Researcher: The target is the putative HTH-type transcriptional regulator YdfH from Roseovarius.

Target sequence: MAKEVYSVIKGRILSGAYESGEFINEIALAEELNVSRTPIRETLARLEWEKLVTIIPRAGAMVAPAELNAVKEAYQVRLILEGDLGRRAALRVTQTQIEQLEAIKRKCEGLVNAGTQDDLNALSREYRAVLGAAASNKTLFEMSELLFNVTVRVWHTIPEKDAHAELASALIAEIGAIIEAFKAKDGDAAQKAMQDAIRYYTEKLRRLFRE

Starting minibinder: MSKSEKNLQRLENSVALIKFNTELLKLVSEYVKKKAGENDESDKFTQKVGEHLSKATLKIIKSNKVLSEEELVEIMKERVEVALKMIEEFLKKR

Predicted structure:
């Protein structure tokens, strides 16, 4: 019950169905999901710890804004953690996992001139889940996911027409480079592929929000 | 103003408005608790204020308008005025 509530609410925040600055009404949400207010409050407390909301006592929560400095800092740490995640994954990946990545890449290719940023984000999460499973280090993956969630919502602040096709193409290139590194069991190449992707996102962020 | 400068200003505008709504709503929650106690009616009222503030700010964010500091201050003043009016009406009905 609380686990299902948490997944639903977090999914809405991360997809943008709950937008930055949106108020999450505790009573209305409990009614919608047909649960008591207790699992809602527990979920909101967990999401506040994860920096996704700010709690308004007895009322609900406000979806946290995507703050540029926090996003930039999260990308710096992601560079290190996700480089290592890729390196570990390449040394442990199975053929089944490679086939999963190939399927995900094909789905991304269908989104370049179609689909939405939400569709692309969902595929990115599928890709990351395969990467995490292959790396076989739960702590490293979970820390990486916390930082990914800090950064992902900044892209919702840019009109989709200005970013979507480029972000889709970047994800396709990233997954392609990872697949090649995984087929070769090349940890250094996988590390580089992950780092190249993070550097691309960091540079794009710099260009879009140039000081 | 360049495209990137507009993007930065809009992001900063959004952050400022969201943080303002958050703190204002915390104050509303605290004030209503003090004046009307902790009960379902007070909770529902605070939630109604939260929905109003959120909807108003989301409309501004979705407009992609770049706001001056003066425009931000005027919006913030309006939010306070609306919240105070809503509180006054809620307390009068008691």
């Amino acid at each position: 019950m609380a686990k299902e509530v948490y997944s639903v609410i977090k999914g809405r925040i991360l997809s943008g169905a709950y937008e930055s600055g949106e108020f999450i009404n505790e009573i209305a949400l409990a009614e919608e999901l047909n649960v008591s207010r207790t699992p809602i409050r527990e979920t909101l407390a967990r999401l506040e710890w994860e920096k996704l909301v700010t709690i308004i006592p007895r009322a609900g929560a406000m979806v946290a804004p995507a703050e540029l400095n926090a996003v930039k800092e999260a990308y710096q740490v992601r560079l290190i953690l996700e480089g290592d995640l890729g390196r570990r994954a390449a040394l442990r990946v199975t053929q089944t996992q490679i086939e999963q990545l190939e399927a995900i890449k094909r789905k991304c290719e269908g989104l370049v001139n179609a689909g939405t940023q939400d569709d692309l984000n969902a595929l990115s999460r599928e890709y990351r889940a395969v990467l995490g499973a292959a790396a076989s280090n739960k702590t490293l993956f979970e820390m990486s996911e916390l930082l990914f969630n800090v950064t992902v919502r900044v892209w919702h602040t840019i009109p989709e027409k200005d970013a979507h096709a480029e972000l889709a193409s970047a994800l396709i290139a990233e997954i392609g480079a990872i697949i090649e590194a995984f087929k070769a069991k090349d940890g250094d190449a996988a590390q580089k592929a992950m780092q190249d992707a993070i550097r691309y996102y960091t540079e794009k962020l710099r260009r879009l929000f140039r000081e | 103003m360049s495209k990137s400068e507009k993007n930065l200003q809009r992001l900063e505008n959004s952050v400022a408005l969201i943080k303002f709504n958050t703190e204002l709503l915390k104050l509303v929650s605290e004030y209503v608790k003090k004046k009307a106690g902790e009960n379902d009616e007070s909770d529902k009222f605070t939630q109604k204020v939260g929905e109003h503030l959120s909807k108003a700010t989301l409309k501004i964010i979705k407009s992609n308008k770049v706001l001056s500091e003066e425009e931000l201050v005027e919006i913030m003043k309006e939010r306070v005025e609306v919240a105070l009016k809503m509180i006054e009406e809620f307390l009068k009905k008691r």

Modeller: Every structure and effect described here is computed, not measured.

Researcher: What does p.Phe45Gln + p.Gln47Met do? Binder Phe45 has no steady target contact, while Gln47 lies against target Phe23, Asn25, Ile27 and Ala59 and hydrogen-bonds to the backbone of Arg58 and Ala59.

Modeller: The variant scores above the starting design and becomes the parent. Met47 keeps the packing without the hydrogen bonds, and Gln45 makes no steady contact. A flexible, nonpolar side chain may suit this partly hydrophobic patch, though neither substitution is tested alone.

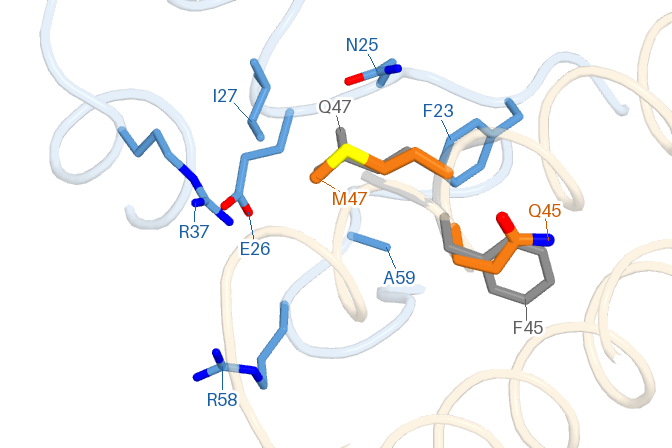
Binder p.Gln47Met and p.Phe45Gln with target Phe23, Asn25, Ile27 and Ala59; old side chains are gray, new ones orange and target residues blue. Here and below, any dashes link polar atoms that lie close in one sampled model; the text counts only contacts that most of the models share.

Researcher: And p.Asn39Pro + p.Leu58Lys? The binder's loop residue Asn39 grazes target Arg58, and its Leu58 rests on target Glu19 and Glu22.

Modeller: Predicted affinity falls. Pro39 has no steady contact, and Lys58 touches only Glu19, forming no salt bridge. Binder Lys62 loses its salt bridge to Glu19, and Ser54 its hydrogen bond to target Gly21. The lysine may disturb these neighbors, or the proline may constrain the loop.

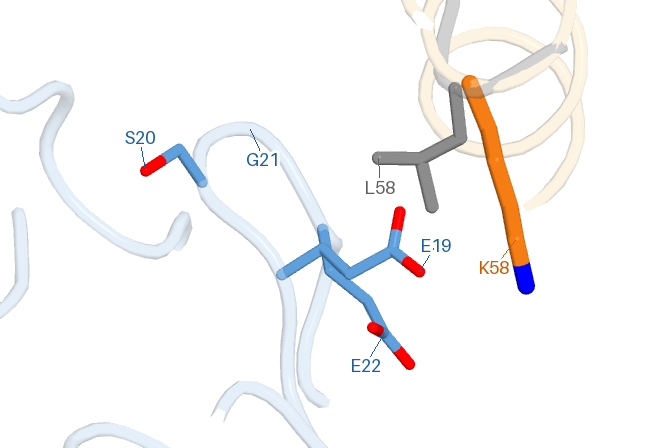
Binder p.Leu58Lys with target Glu19 and Glu22.

Researcher: What about p.Thr22Leu + p.Leu25Tyr + p.Met47Phe? Binder Thr22 touches target Thr54 and Met62, Leu25 touches Phe23 and Ile56, and Met47 occupies the patch around Ile27.

Modeller: Together they are predicted to impair binding severely, so the parent stays. Leu22 and Tyr25 keep the same partners, but Phe47 trades Ile27 for Ile24. Binder Lys44 and Thr46 lose their packing, and Glu51 its hydrogen bond to target Asn25. The added bulk probably displaces the binder's second helix.

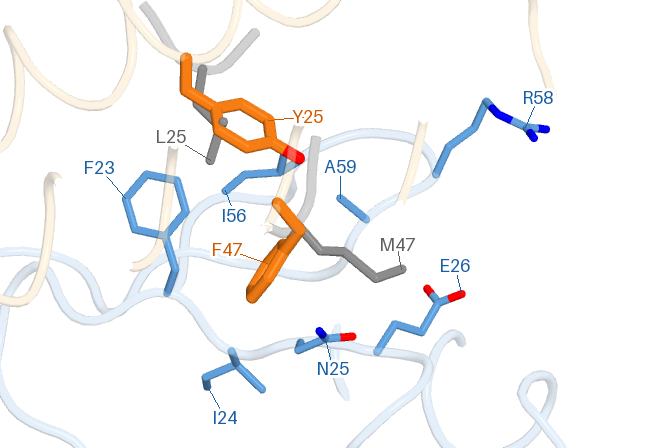
Binder p.Met47Phe and p.Leu25Tyr with target Phe23, Ile24, Asn25 and Ile56.

Researcher: How does p.Asn7Arg + p.Thr22Val fare? Binder Asn7 meets target Ile158 and Phe209 and hydrogen-bonds to the Leu208 backbone. Thr22 still sits on Thr54 and Met62.

Modeller: The pair is predicted to stabilize the complex and is carried forward. Arg7 keeps the hydrogen bond and lies along Leu208 and Phe209, plausibly because it combines a long nonpolar stem with a polar tip. Val22 keeps threonine's partners and size, with a methyl that may suit Met62 better than a hydroxyl. Either could contribute.

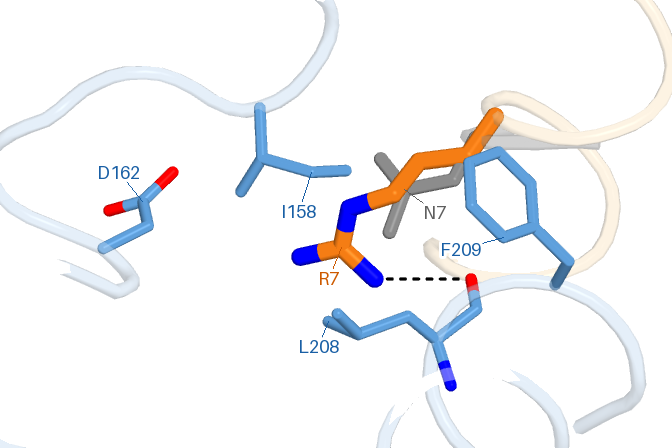
Binder p.Asn7Arg with target Ile158, Asp162, Leu208 and Phe209.

Researcher: What happens with p.Val15Arg + p.Thr46Leu? Binder Val15 contacts target Pro65 and Glu67, and Thr46 contacts Ala59.

Modeller: This scores below the parent. Arg15 adds a salt bridge to Glu67 and Leu46 reaches Ile56, but binder Leu25 leaves target Phe23 and Ser29 loses its hydrogen bond to Pro57. Accommodating the larger side chains may cost more than their new contacts return.

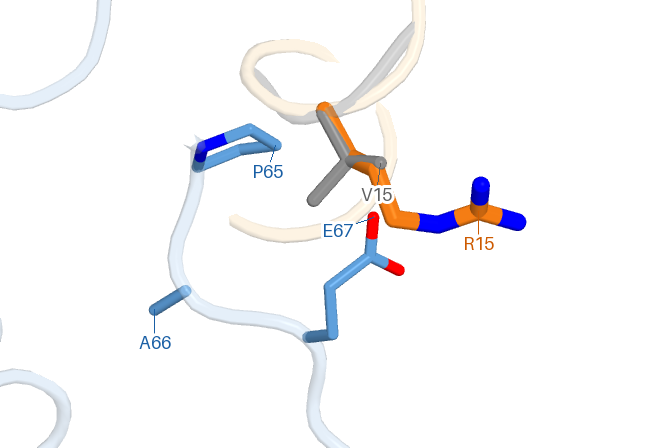
Binder p.Val15Arg with target Pro65, Ala66 and Glu67.

Researcher: And p.Ser2Arg + p.Met47Tyr? Binder Ser2 has no steady contact, and Met47 touches target Phe23, Asn25, Ile27 and Ala59.

Modeller: Predicted affinity falls sharply. Arg2 places a positive charge near target Arg210. Tyr47 hydrogen-bonds to Arg37 but leaves Phe23, and binder Lys44 and Thr46 lose their packing, as they do with Phe47. That repetition suggests a ring fits poorly here, though charge repulsion may add to the loss.

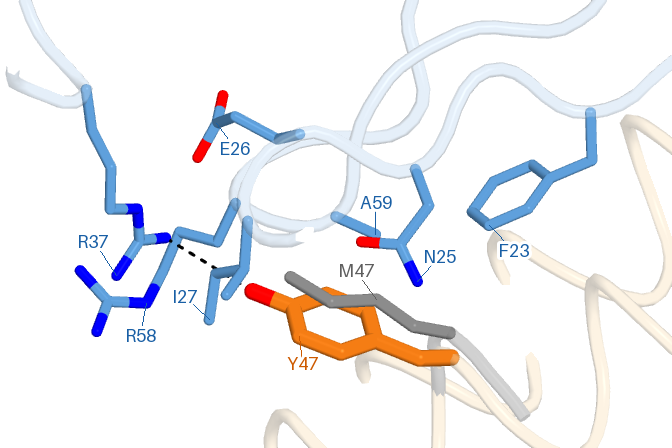
Binder p.Met47Tyr with target Phe23, Asn25, Ile27, Arg37 and Ala59.

Researcher: What of p.Arg7Ile + p.Lys26Met? Binder Arg7 engages target Leu208 and Phe209, while Lys26 only brushes the stretch from Thr54 to Pro57.

Modeller: The combination is predicted to be harmful. Met26 settles on Ile56, but Ile7 retains only Phe209. Its side chain cannot hydrogen-bond to Leu208, and new bonds from binder Ser4 to the target backbone apparently do not compensate.

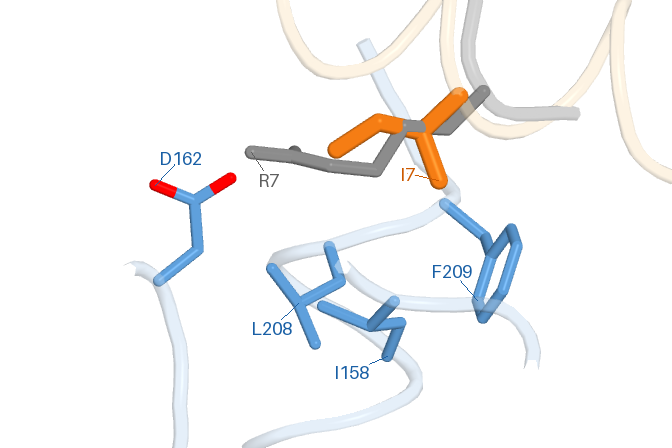
Binder p.Arg7Ile with target Leu208 and Phe209.

Researcher: How about p.Val15Ala + p.Lys35Glu? Binder Val15 lies against target Pro65 and Glu67, and Lys35 has no steady partner.

Modeller: These are predicted to improve binding, and the variant becomes the parent. Ala15 touches only Pro65, and Glu35 makes no steady contact, so no new contact explains the gain. A smaller residue may let the first helix sit more comfortably, or the charge reversal may act indirectly.

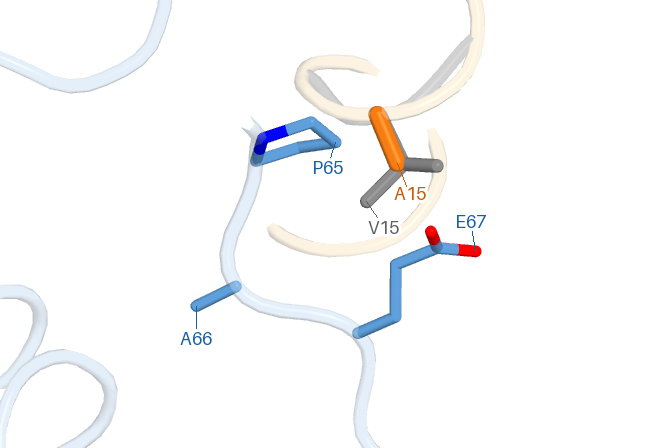
Binder p.Val15Ala with target Pro65 and Glu67.

Researcher: What does p.Lys33His + p.Glu38Asp change? Binder Lys33 is near the like charge of target Arg58, with which Glu38 packs and forms a salt bridge.

Modeller: It scores about level with the parent, which is retained. His33 rests on Arg58, the shorter Asp38 hardly reaches it, and binder Asp43 also loses its salt bridge there. Relieved repulsion may offset the lost attraction, or these contacts may matter little.

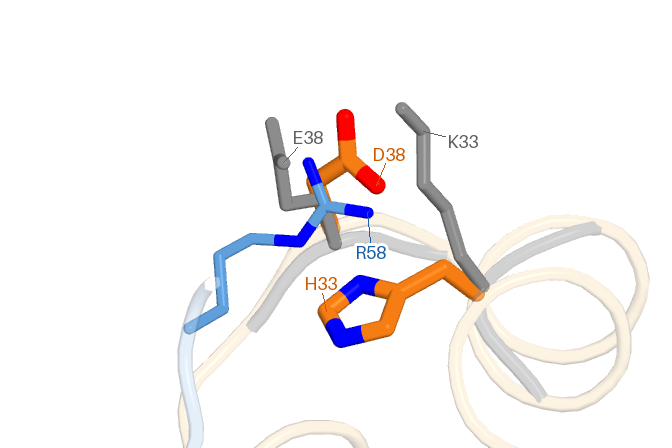
Binder p.Glu38Asp and p.Lys33His with target Arg58.

Researcher: And p.Arg7Ser + p.Lys26Leu? Binder Arg7 has its hydrogen bond to target Leu208 and its packing on Leu208 and Phe209. Lys26 skims Thr54 through Ile56.

Modeller: This is predicted to destabilize the complex. Leu26 contacts Ile56, while Ser7 keeps only Phe209, presumably being too short to bond to Leu208. Both replacements of Arg7 lose that bond, but both come with a hydrophobic residue at 26, so the causes cannot be separated.

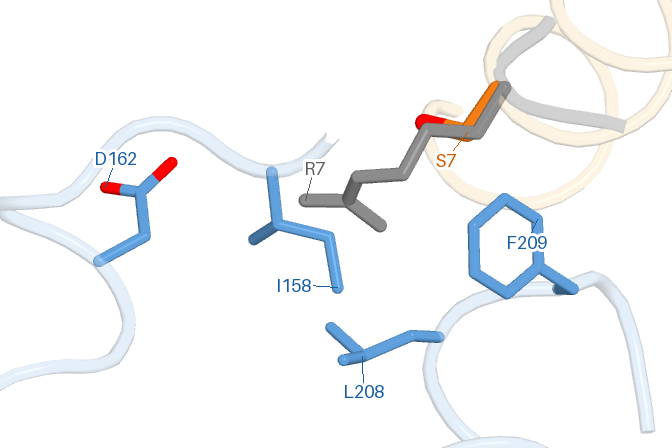
Binder p.Arg7Ser with target Leu208 and Phe209.

Researcher: What about p.Leu11Ile + p.Lys33Tyr? Binder Leu11 touches target Thr157 and Phe209, and Lys33 remains close to Arg58.

Modeller: The pair is predicted to be harmless but no help, and is not kept. Ile11 adds target Leu68 while binder Leu8 loses Phe209, perhaps an even trade in hydrophobic packing. Tyr33 lies against Arg58 without evident benefit.

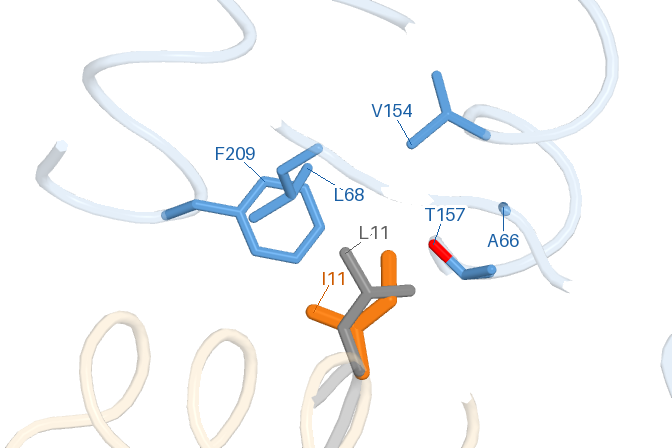
Binder p.Leu11Ile with target Leu68, Thr157 and Phe209.

Researcher: How does p.Leu8Phe + p.Ala15Tyr do? Binder Leu8 sits on target Phe209, and Ala15 on Pro65.

Modeller: It scores below the parent. Phe8 adds Leu68 and Glu211, and Tyr15 adds Glu67. However, binder Lys19 loses its salt bridge to Glu67, and Leu11 leaves target Thr157. Together with the Arg15 variant, this suggests that bulk at 15 is unwelcome, although Phe8 may share responsibility.

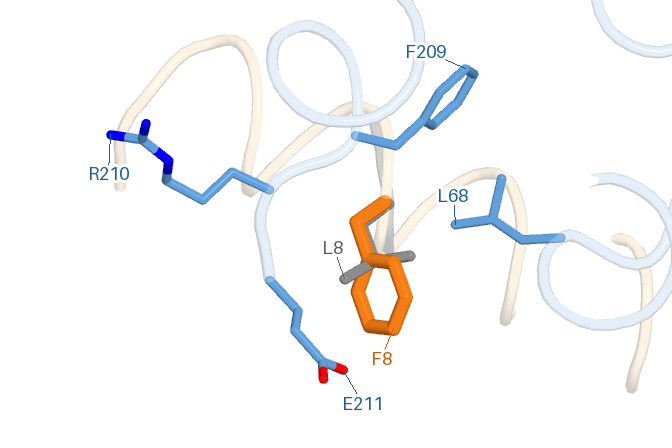
Binder p.Leu8Phe with target Leu68, Phe209 and Glu211.

Researcher: And p.Asn21Phe + p.Leu25Gln? Binder Asn21 contacts target Met62, and Leu25 spans Phe23 and Ile56.

Modeller: Predicted affinity drops. Phe21 stays on Met62, but binder Ile18 loses that contact, and Gln25 retains only Ile56. The ring may crowd out its neighbor, while a polar amide probably suits the two hydrophobic target residues less well than leucine.

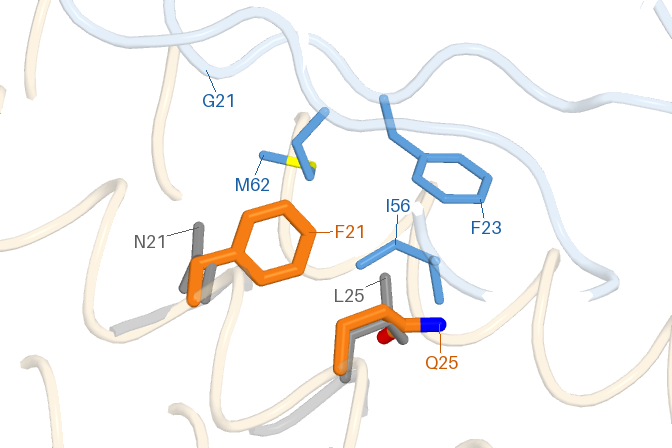
Binder p.Leu25Gln and p.Asn21Phe with target Phe23, Ile56 and Met62.

Researcher: What comes of p.Lys33Tyr + p.Glu38Tyr? Binder Lys33 is the positive charge beside target Arg58, and Glu38 is salt-bridged to that arginine.

Modeller: Predicted affinity is essentially unchanged, so the parent stands. Both tyrosines lie against Arg58, replacing a repulsion and an attraction with ring contacts. As with the other variants at these positions, this edge of the interface appears tolerant.

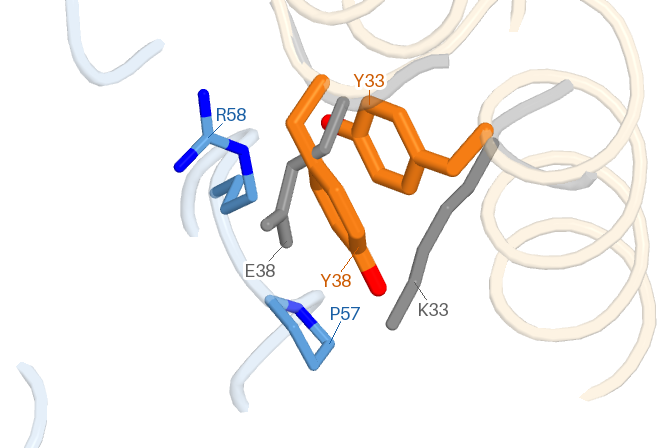
Binder p.Glu38Tyr and p.Lys33Tyr with target Pro57 and Arg58.

Researcher: What about p.Glu5Trp + p.Asn64Lys + p.Met76Lys? None of these binder residues has a steady target contact.

Modeller: The trio is predicted to be helpful and is kept. Trp5 rests on target Glu211, and its backbone hydrogen-bonds to that of Arg210. Binder Leu8 also reaches Glu211, and Leu11 gains Ala66. Lys64 only grazes target Pro159, and Lys76 has no steady contact. Extra packing at the target's C-terminal end is a plausible cause, though tryptophan is not tested alone.

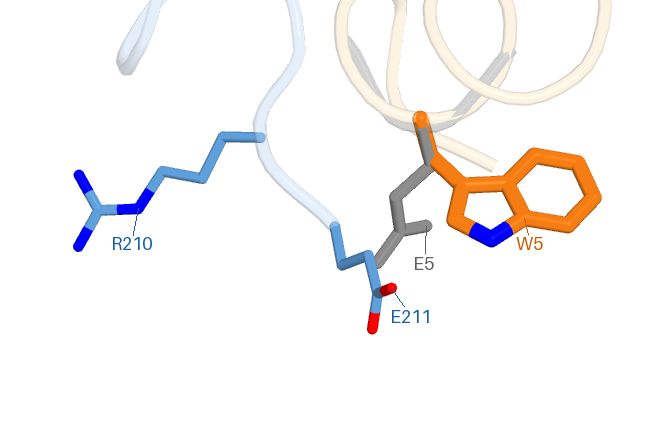
Binder p.Glu5Trp with target Arg210 and Glu211.

Researcher: Which design is best overall?

Modeller: That last variant, which scores far above the starting design and has a confidently predicted interface. It carries p.Glu5Trp + p.Asn7Arg + p.Val15Ala + p.Thr22Val + p.Lys35Glu + p.Phe45Gln + p.Gln47Met + p.Asn64Lys + p.Met76Lys.

Final sequence: MSKSWKRLQRLENSAALIKFNVELLKLVSEYVKKEAGENDESDKQTMKVGEHLSKATLKIIKSKKVLSEEELVEIKKERVEVALKMIEEFLKKR

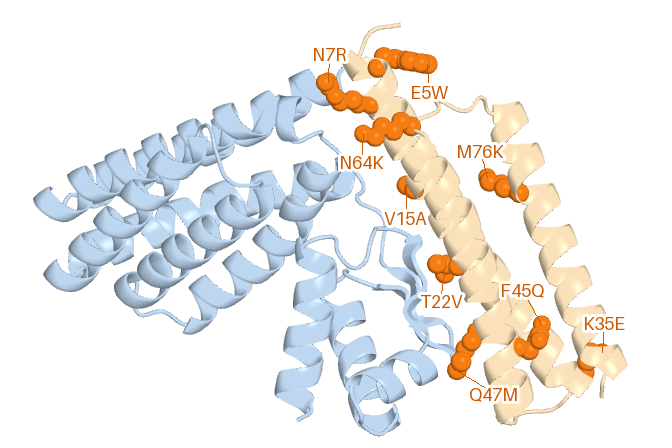
The final complex, with the target pale blue, the binder pale orange and side chains that differ from the start as orange spheres.

Researcher: What does this target want from a binder?

Modeller: The predictions favor two helices with closely fitting side chains, though every inference rests on combined substitutions. On the binder's first helix, they favor Trp5 against target Glu211, and aliphatic residues at 8 and 11 around Phe209. Position 7 suits a long hydrogen-bond donor: arginine reaches the Leu208 backbone and, in the final model, forms a salt bridge with Asp162. Further along, they favor a small residue at 15 against Pro65, Ile18 and Val22 on Met62, Lys19 paired with Glu67, and Leu25 across Phe23 and Ile56.

On the second helix, they favor flexible, nonpolar Met47 among target Phe23, Asn25, Ile27 and Ala59. Binder Glu51 and Ser54 supply hydrogen bonds, Leu58 supplies packing, and Lys62 pairs with target Glu19. Binder positions 33 and 38 tolerate variety.

The predictions argue most strongly against a ring at 47. They also discourage bulk at 15, replacing Arg7 or Leu25, and new contacts that come at the cost of neighboring ones.